# Swapping side chains on a minibinder for a polyketide cyclase family protein

The target was a polyketide cyclase/dehydrase/lipid transport protein from Streptomycetaceae.

Target sequence: MTVVAFSLVSALTQSGVMEVLTDFSAGRPAAWPGIDADHFQVHGQGDGWAEVTEGTAAAWERARYDWEPGGDRVTITTLDSKLFGPGGGWVFQLTPQGERTLVEVQLTRTPGTLKQKLLASLLPVVGPSQLRKSFAGPLKSHP

Starting binder: QSAAERARRALIRFFRTVDNPDEFVALFRRRDDDGDRDDDREFVEIWQALLGGPGGAPLSEEQQRAFLRILREIAEVLERAERRRRQ

Modelled complex:
């Protein structure tokens, strides 16, 4: 089990960040570079939750999103994934900073194989910078 | 760029503290053959999945090659460090 934590500052308000994270409309793949339209399926959704399959042919996950409407946190639980199976996920914790939002992110991965575990040991060192870049577009974070 | 070089050196120092450095070196100490190509693809797939999630775009071919060069460089450093300890 490997845990990575980092933060970024979004130009969006807290409610704006919540909307981007929890929008499961047909437009979601266009908003998120890690989601191909061919690998996006909503299995169910309601107030404060969604279950989706999303990603790419190489790196798809089936995930459960949970949040409180109007709240300040999104939890994503990995129910299944192509390479790691079930386990792990994301936590996004939001704190308003005037018209902007501090986004604190925690990622947990559950590598199973020796190769996966060895490569996962790189995540705490190089992961934060790469992950910040990954979220910069969707979450409108600075440079 | 010097920031990228500092990150690479920090990564190499981190790997010097791993419990099983010989296993890591063995994964990357290979002659050219069909097995090397399959391993490289698997490492790239794993790395893309580790960085995955909604924001994670697939790596370009250039990024994939750079990643694989870094892994080989780490293995060489670990191998040299192991030989020095045995002398």

All structures and effects on binding described here were computed, and none was measured.

## Mutant 1

The binder's swaps were A to V at position 49 and L to Y at position 51, both in helix 3. A49 had touched target L83, F84 and R109, and L51 target L123, Q130 and L131. Predicted affinity decreased sharply. Y51 hydrogen-bonded to target Q130, but binder P54 lost its backbone bond to target G34. Valine's branching may have suited the helix poorly, or the hydroxyl its greasy surroundings.

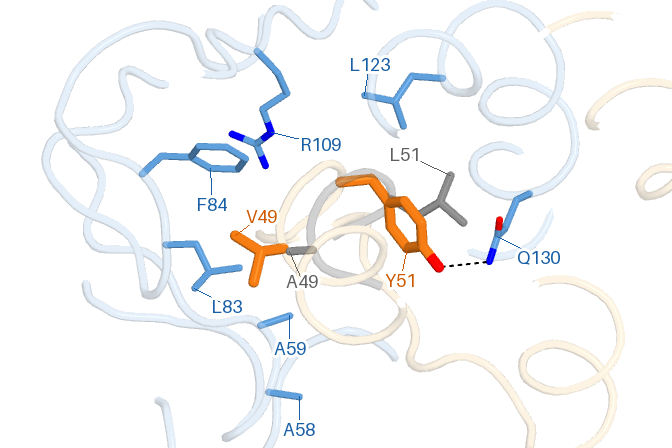
L to Y at position 51 and A to V at position 49, with old side chains gray, new ones orange, and target residues including F84 and Q130 blue. Throughout, dashed lines are the polar contacts of just the one model drawn; the discussion ignores those that don't recur across predictions.

## Mutant 2

F to I at position 24, in helix 2, came with P to F at position 54, in a loop. F24 had rested on target L118, and P54 on target W32 and I35. Predicted affinity was essentially unchanged, so the starting design remained the incumbent. F54 reached target W90, F92 and F135, but lost contacts, including binder G52's bond to target R109, may have offset this.

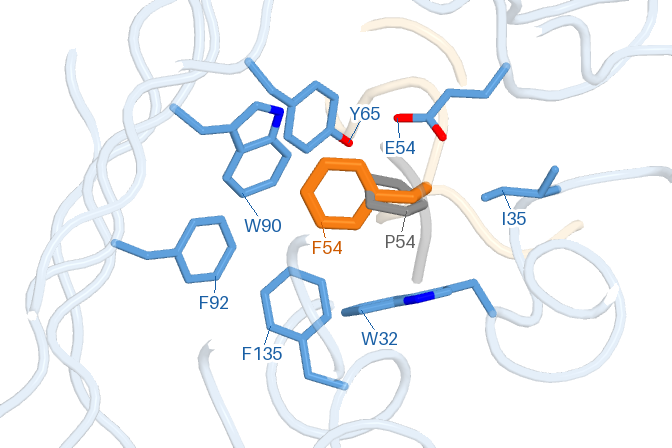
P to F at position 54, with target W32, W90, F92 and F135.

## Mutant 3

F to P at position 24 accompanied E to K at position 42. F24 had met target L118, while E42 had formed a salt bridge with target K115. The calculation disfavored the pair. Both interactions disappeared. Proline probably strained helix 2, and lysine set like charges together.

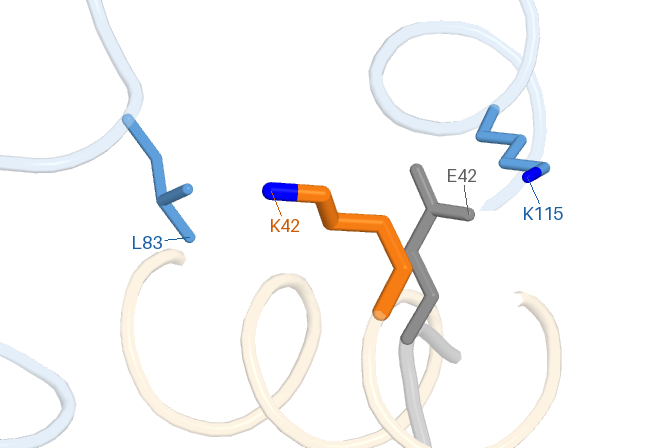
E to K at position 42, with target L83 and K115.

## Mutant 4

A to F at position 49 and A to I at position 57 replaced alanines lying against target L83 and F84, and target P33, respectively. The result was a predicted loss. F49 added target A59 and S81, and I57 shifted to target S134. These contacts did not explain the decline.

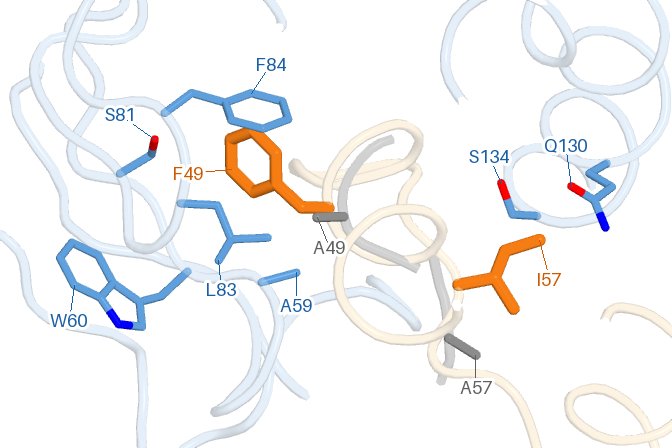
A to F at position 49 and A to I at position 57, with target A59, F84 and S134.

## Mutant 5

A to Y at position 49, beside target F84, joined L to H at position 50. L50 had nestled among target F84, R109, L119, A120 and L123. This mutant was expected to be a much weaker binder. Both new residues made hydrogen bonds, but binder D39 and E42 lost their salt bridges to target K115. Burying polar histidine in a largely hydrophobic pocket was plausibly costly.

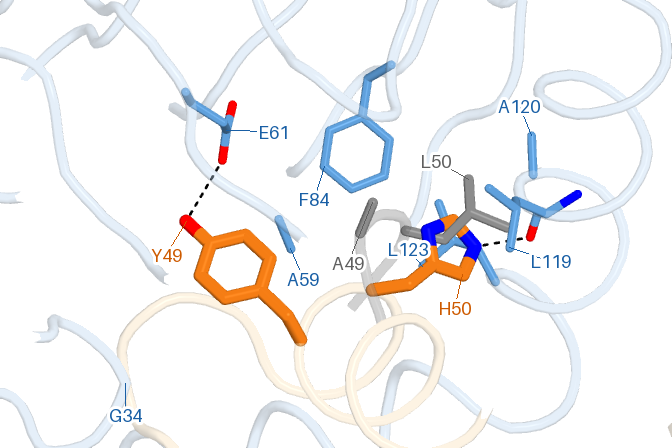
L to H at position 50 and A to Y at position 49, with target E61, F84 and L119.

## Mutant 6

L to V at position 50 and L to F at position 51 altered neighboring leucines that both contacted target L123. Predicted affinity fell steeply. The binder could not be placed reliably, leaving no trustworthy contacts to interpret. Valine may have been too short for its pocket.

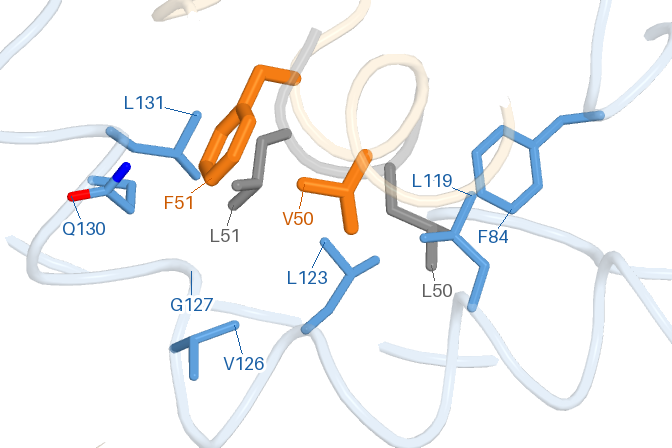
L to V at position 50 and L to F at position 51, with target F84, L119 and L123.

## Mutant 7

N to Q at position 20 changed a loop residue without a lasting target contact, while F to W at position 43 changed a helix 3 residue against target K115 and L119. Predicted affinity increased, and this became the incumbent. W43 also reached target L118, while Q20 stayed free. The broader ring seemed the likelier cause, though neither swap was tested alone.

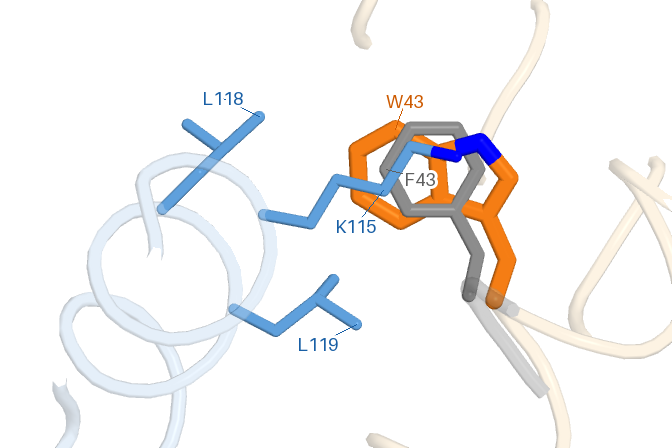
F to W at position 43, with target K115, L118 and L119.

## Mutant 8

A to M at position 7, in helix 1, came with G to S at position 56, in a loop. A7 had only grazed target L122, V125 and V126, and G56 target P33, G34 and S134. The calculation favored the pair, and both were carried forward. M7 settled against the same hydrophobic patch, perhaps filling a gap, while S56 remained peripheral.

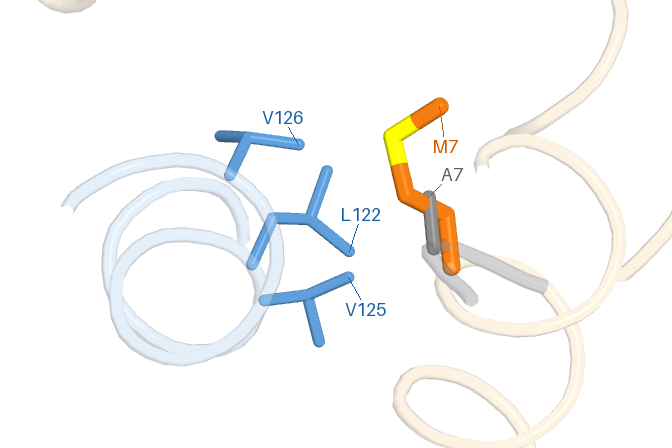
A to M at position 7, with target L122, V125 and V126.

## Mutant 9

Next came S to E at position 56 and A to Y at position 75, in helix 4. S56 had brushed the target around G34 and S134, and A75 had no regular partner there. Predicted affinity decreased. E56 hydrogen-bonded to target Q130 and S134, and Y75 stayed off the interface. The new bonds may not have repaid the cost of stripping water from a carboxylate.

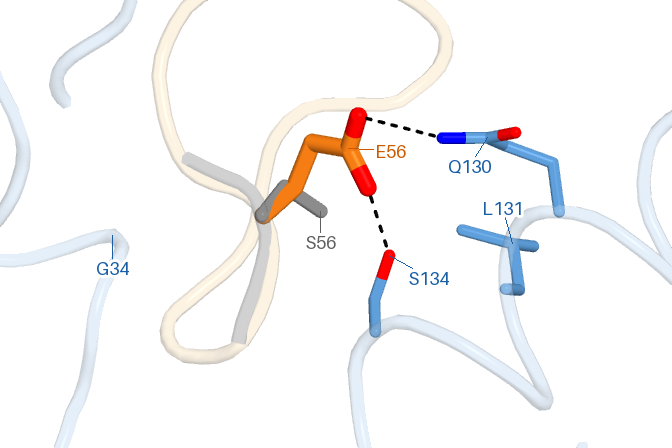
S to E at position 56, with target Q130 and S134.

## Mutant 10

This mutant combined F to I at position 24, L to M at position 27 and L to F at position 51. In the incumbent, F24 had touched target L114 and L118, L27 target L114 and K115, and L51 only target L123. A predicted gain followed, and all three swaps were kept. F51 spread across target L122, L123, V126, G127 and Q130, and binder G52 gained a backbone bond to target S134. Because I24 and M27 each shed contact, the new ring was the plausible, but unproven, contributor.

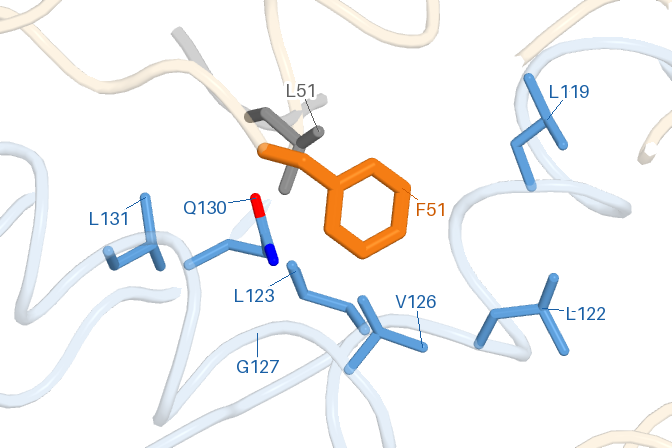
L to F at position 51, with target L122, L123, V126, G127 and Q130.

## Mutant 11

F to Y at position 14, in helix 1, was paired with L to F at position 50. F14 had covered target K117, L118 and S121, and L50 had occupied the pocket between target F84 and L123. The calculation strongly disfavored this mutant. Y14 lost target K117, while F50 added target Q116. The ring may have crowded the pocket, or the hydroxyl may have resisted burial.

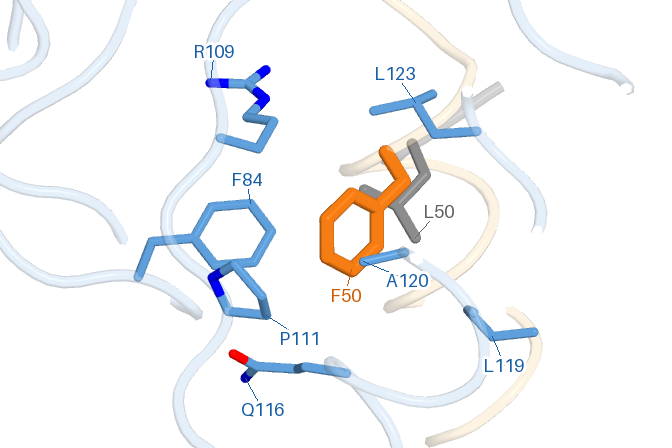
L to F at position 50, with target F84, Q116, L119 and L123.

## Mutant 12

The swaps were E to G at position 23, L to I at position 50 and P to E at position 54. The old residues had contacted, respectively, target L114, the target's F84 pocket, and target W32, G34, W90 and F135. The predicted loss was large, and no dependable binding arrangement emerged. Glycine could have loosened helix 2, isoleucine fitted poorly, or glutamate brought charge among aromatic rings.

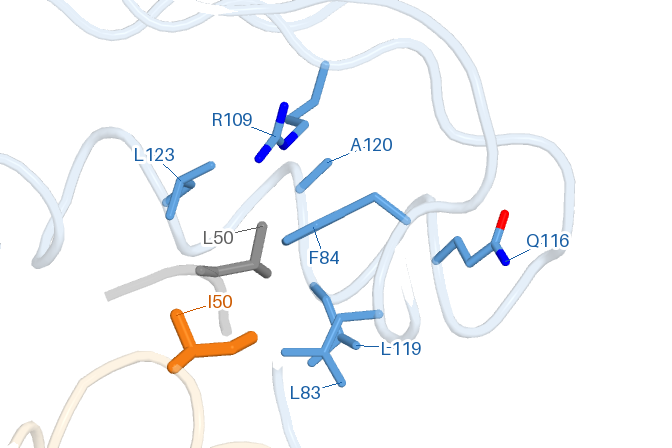
L to I at position 50, with target F84, R109, L119 and L123.

## Mutant 13

R to S at position 6, D to E at position 39 and L to S at position 50 came together. R6 had leaned on target V125, D39 had paired with target K115, and L50 had filled its pocket. Predicted affinity decreased greatly. E39 kept the salt bridge, but S6 scarcely reached target V125, and S50 lost target L119 and A120. An underfilled pocket was a likely cause.

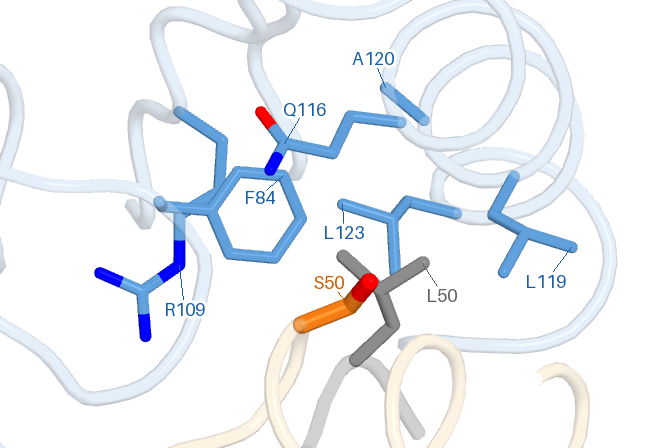
L to S at position 50, with target F84, L119, A120 and L123.

## Mutant 14

A to I at position 10 joined F to I at position 14 and E to D at position 23. A10 had skimmed target S121, L122 and V125, F14 had covered target K117, L118 and S121, and E23 had met target L114. A much weaker binder was expected. I10 added little, I14 left target K117 and L118, and contact with target L114 largely vanished, suggesting that this edge of the interface had loosened.

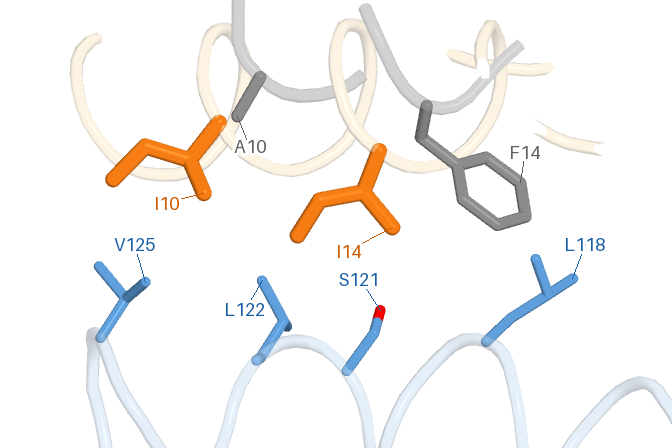
F to I at position 14 and A to I at position 10, with target L118, S121, L122 and V125, and the old binder laid onto the new pose.

## Mutant 15

F to D at position 14 and F to M at position 51 replaced rings lying against target L118 and L123, respectively. There was a large predicted loss. D14 retained only target S121, and M51 gave up target L122 and V126 while gaining L131. Charge beside a hydrophobic surface was probably unfavorable, and the slimmer methionine may have added to the cost.

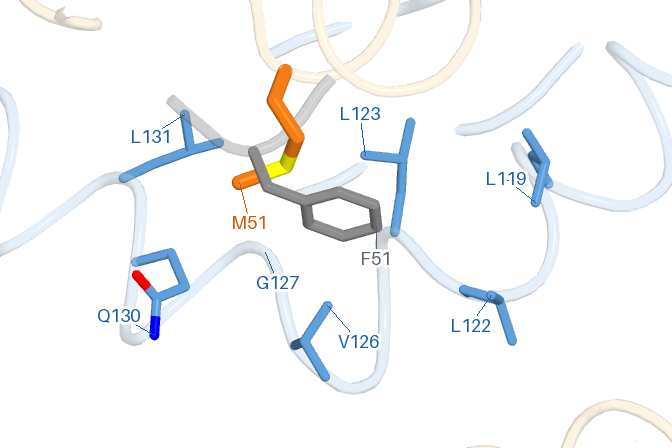
F to M at position 51, with target L122, L123, V126 and L131.

## Mutant 16

F to H at position 14 and F to V at position 28 changed two rings that both touched target L118. The pair was heavily disfavored by the calculation. H14 hydrogen-bonded to target S121 and shifted toward L122 and V125, while V28 lost steady contact. Polar bonds apparently could not replace the aromatic packing.

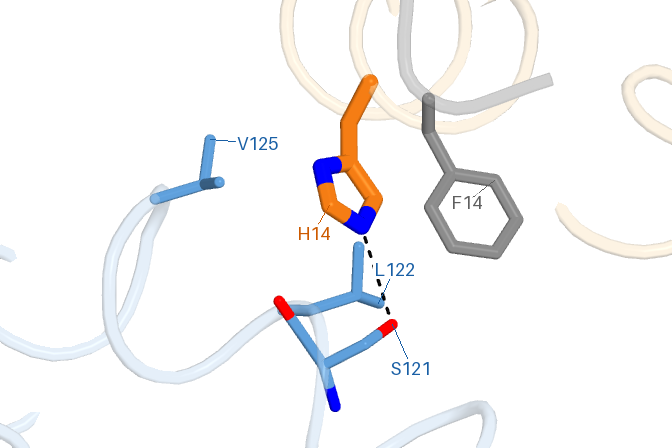
F to H at position 14, with target S121, L122 and V125, and the old binder superimposed on the new pose.

## Mutant 17

E to L at position 23 and E to V at position 42 replaced glutamates that had contacted target L114 and K115, respectively. Predicted affinity dropped sharply, and the modelled complex was too uncertain to read. Removing an acidic partner of target K115 was one possible reason.

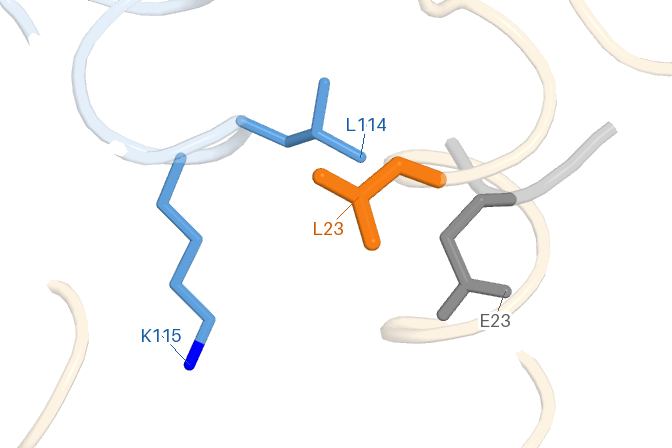
E to L at position 23, with target L114 and K115, and the mutant laid onto the earlier design's pose.

## Mutant 18

D to E at position 39 accompanied F to L at position 51. D39 had bridged to target K115, and F51 had stretched from target L122 to Q130. This was expected to be a weaker binder. The salt bridge survived, but L51 touched only target L123, and binder G52 lost its bond to target S134. That again suggested a role for the ring, although the swap was not isolated.

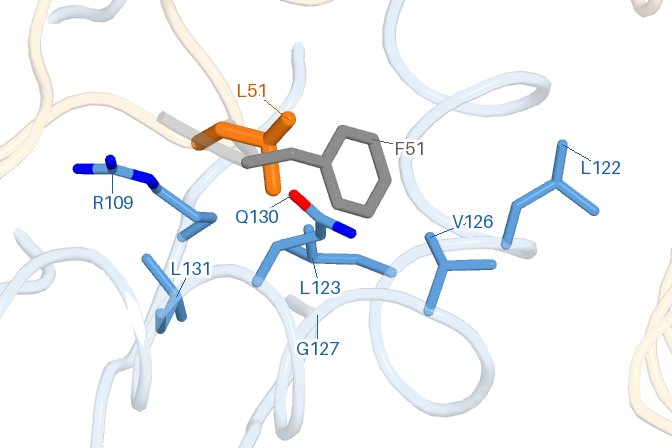
F to L at position 51, with target L122, L123, V126 and Q130.

## The final design

Mutant 10 was the best design, with a large predicted gain over the start. It carried M7, Q20, I24, M27, W43, F51 and S56.

Final sequence: QSAAERMRRALIRFFRTVDQPDEIVAMFRRRDDDGDRDDDREWVEIWQALFGGPGSAPLSEEQQRAFLRILREIAEVLERAERRRRQ

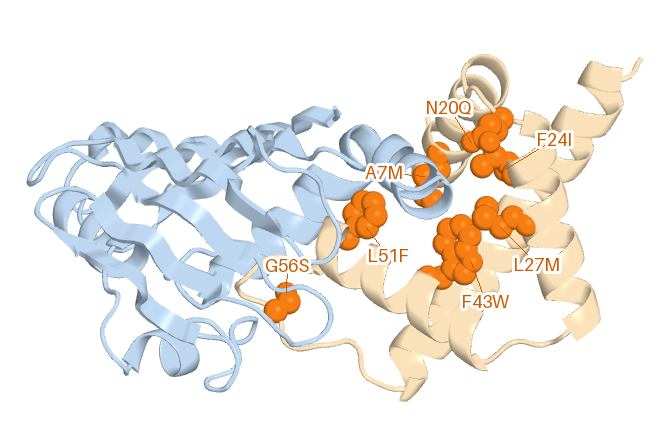
The final complex, with the target pale blue, the binder pale orange and side chains that differ from the start as orange spheres.

## What the target wanted

The predictions favored hydrophobic coverage of the target's helical stretch from L114 to Q130. They preferred leucine at binder position 50, between target F84, L119 and L123, and phenylalanine at position 14, against target L118. Every mutant altering either fared far worse, though each included other swaps. The favored mutants also brought larger hydrophobic side chains to this surface: methionine at binder position 7, tryptophan at 43 and phenylalanine at 51.

Around that core, the predictions favored keeping acids at binder positions 39 and 42 beside target K115, and binder E23 against target L114. They argued against polar residues at binder positions 14 and 50, reshaping the leucine at 50, enlarging binder A49, and putting proline or glycine into helix 2. Extra contacts or hydrogen bonds alone did not reliably raise predicted affinity.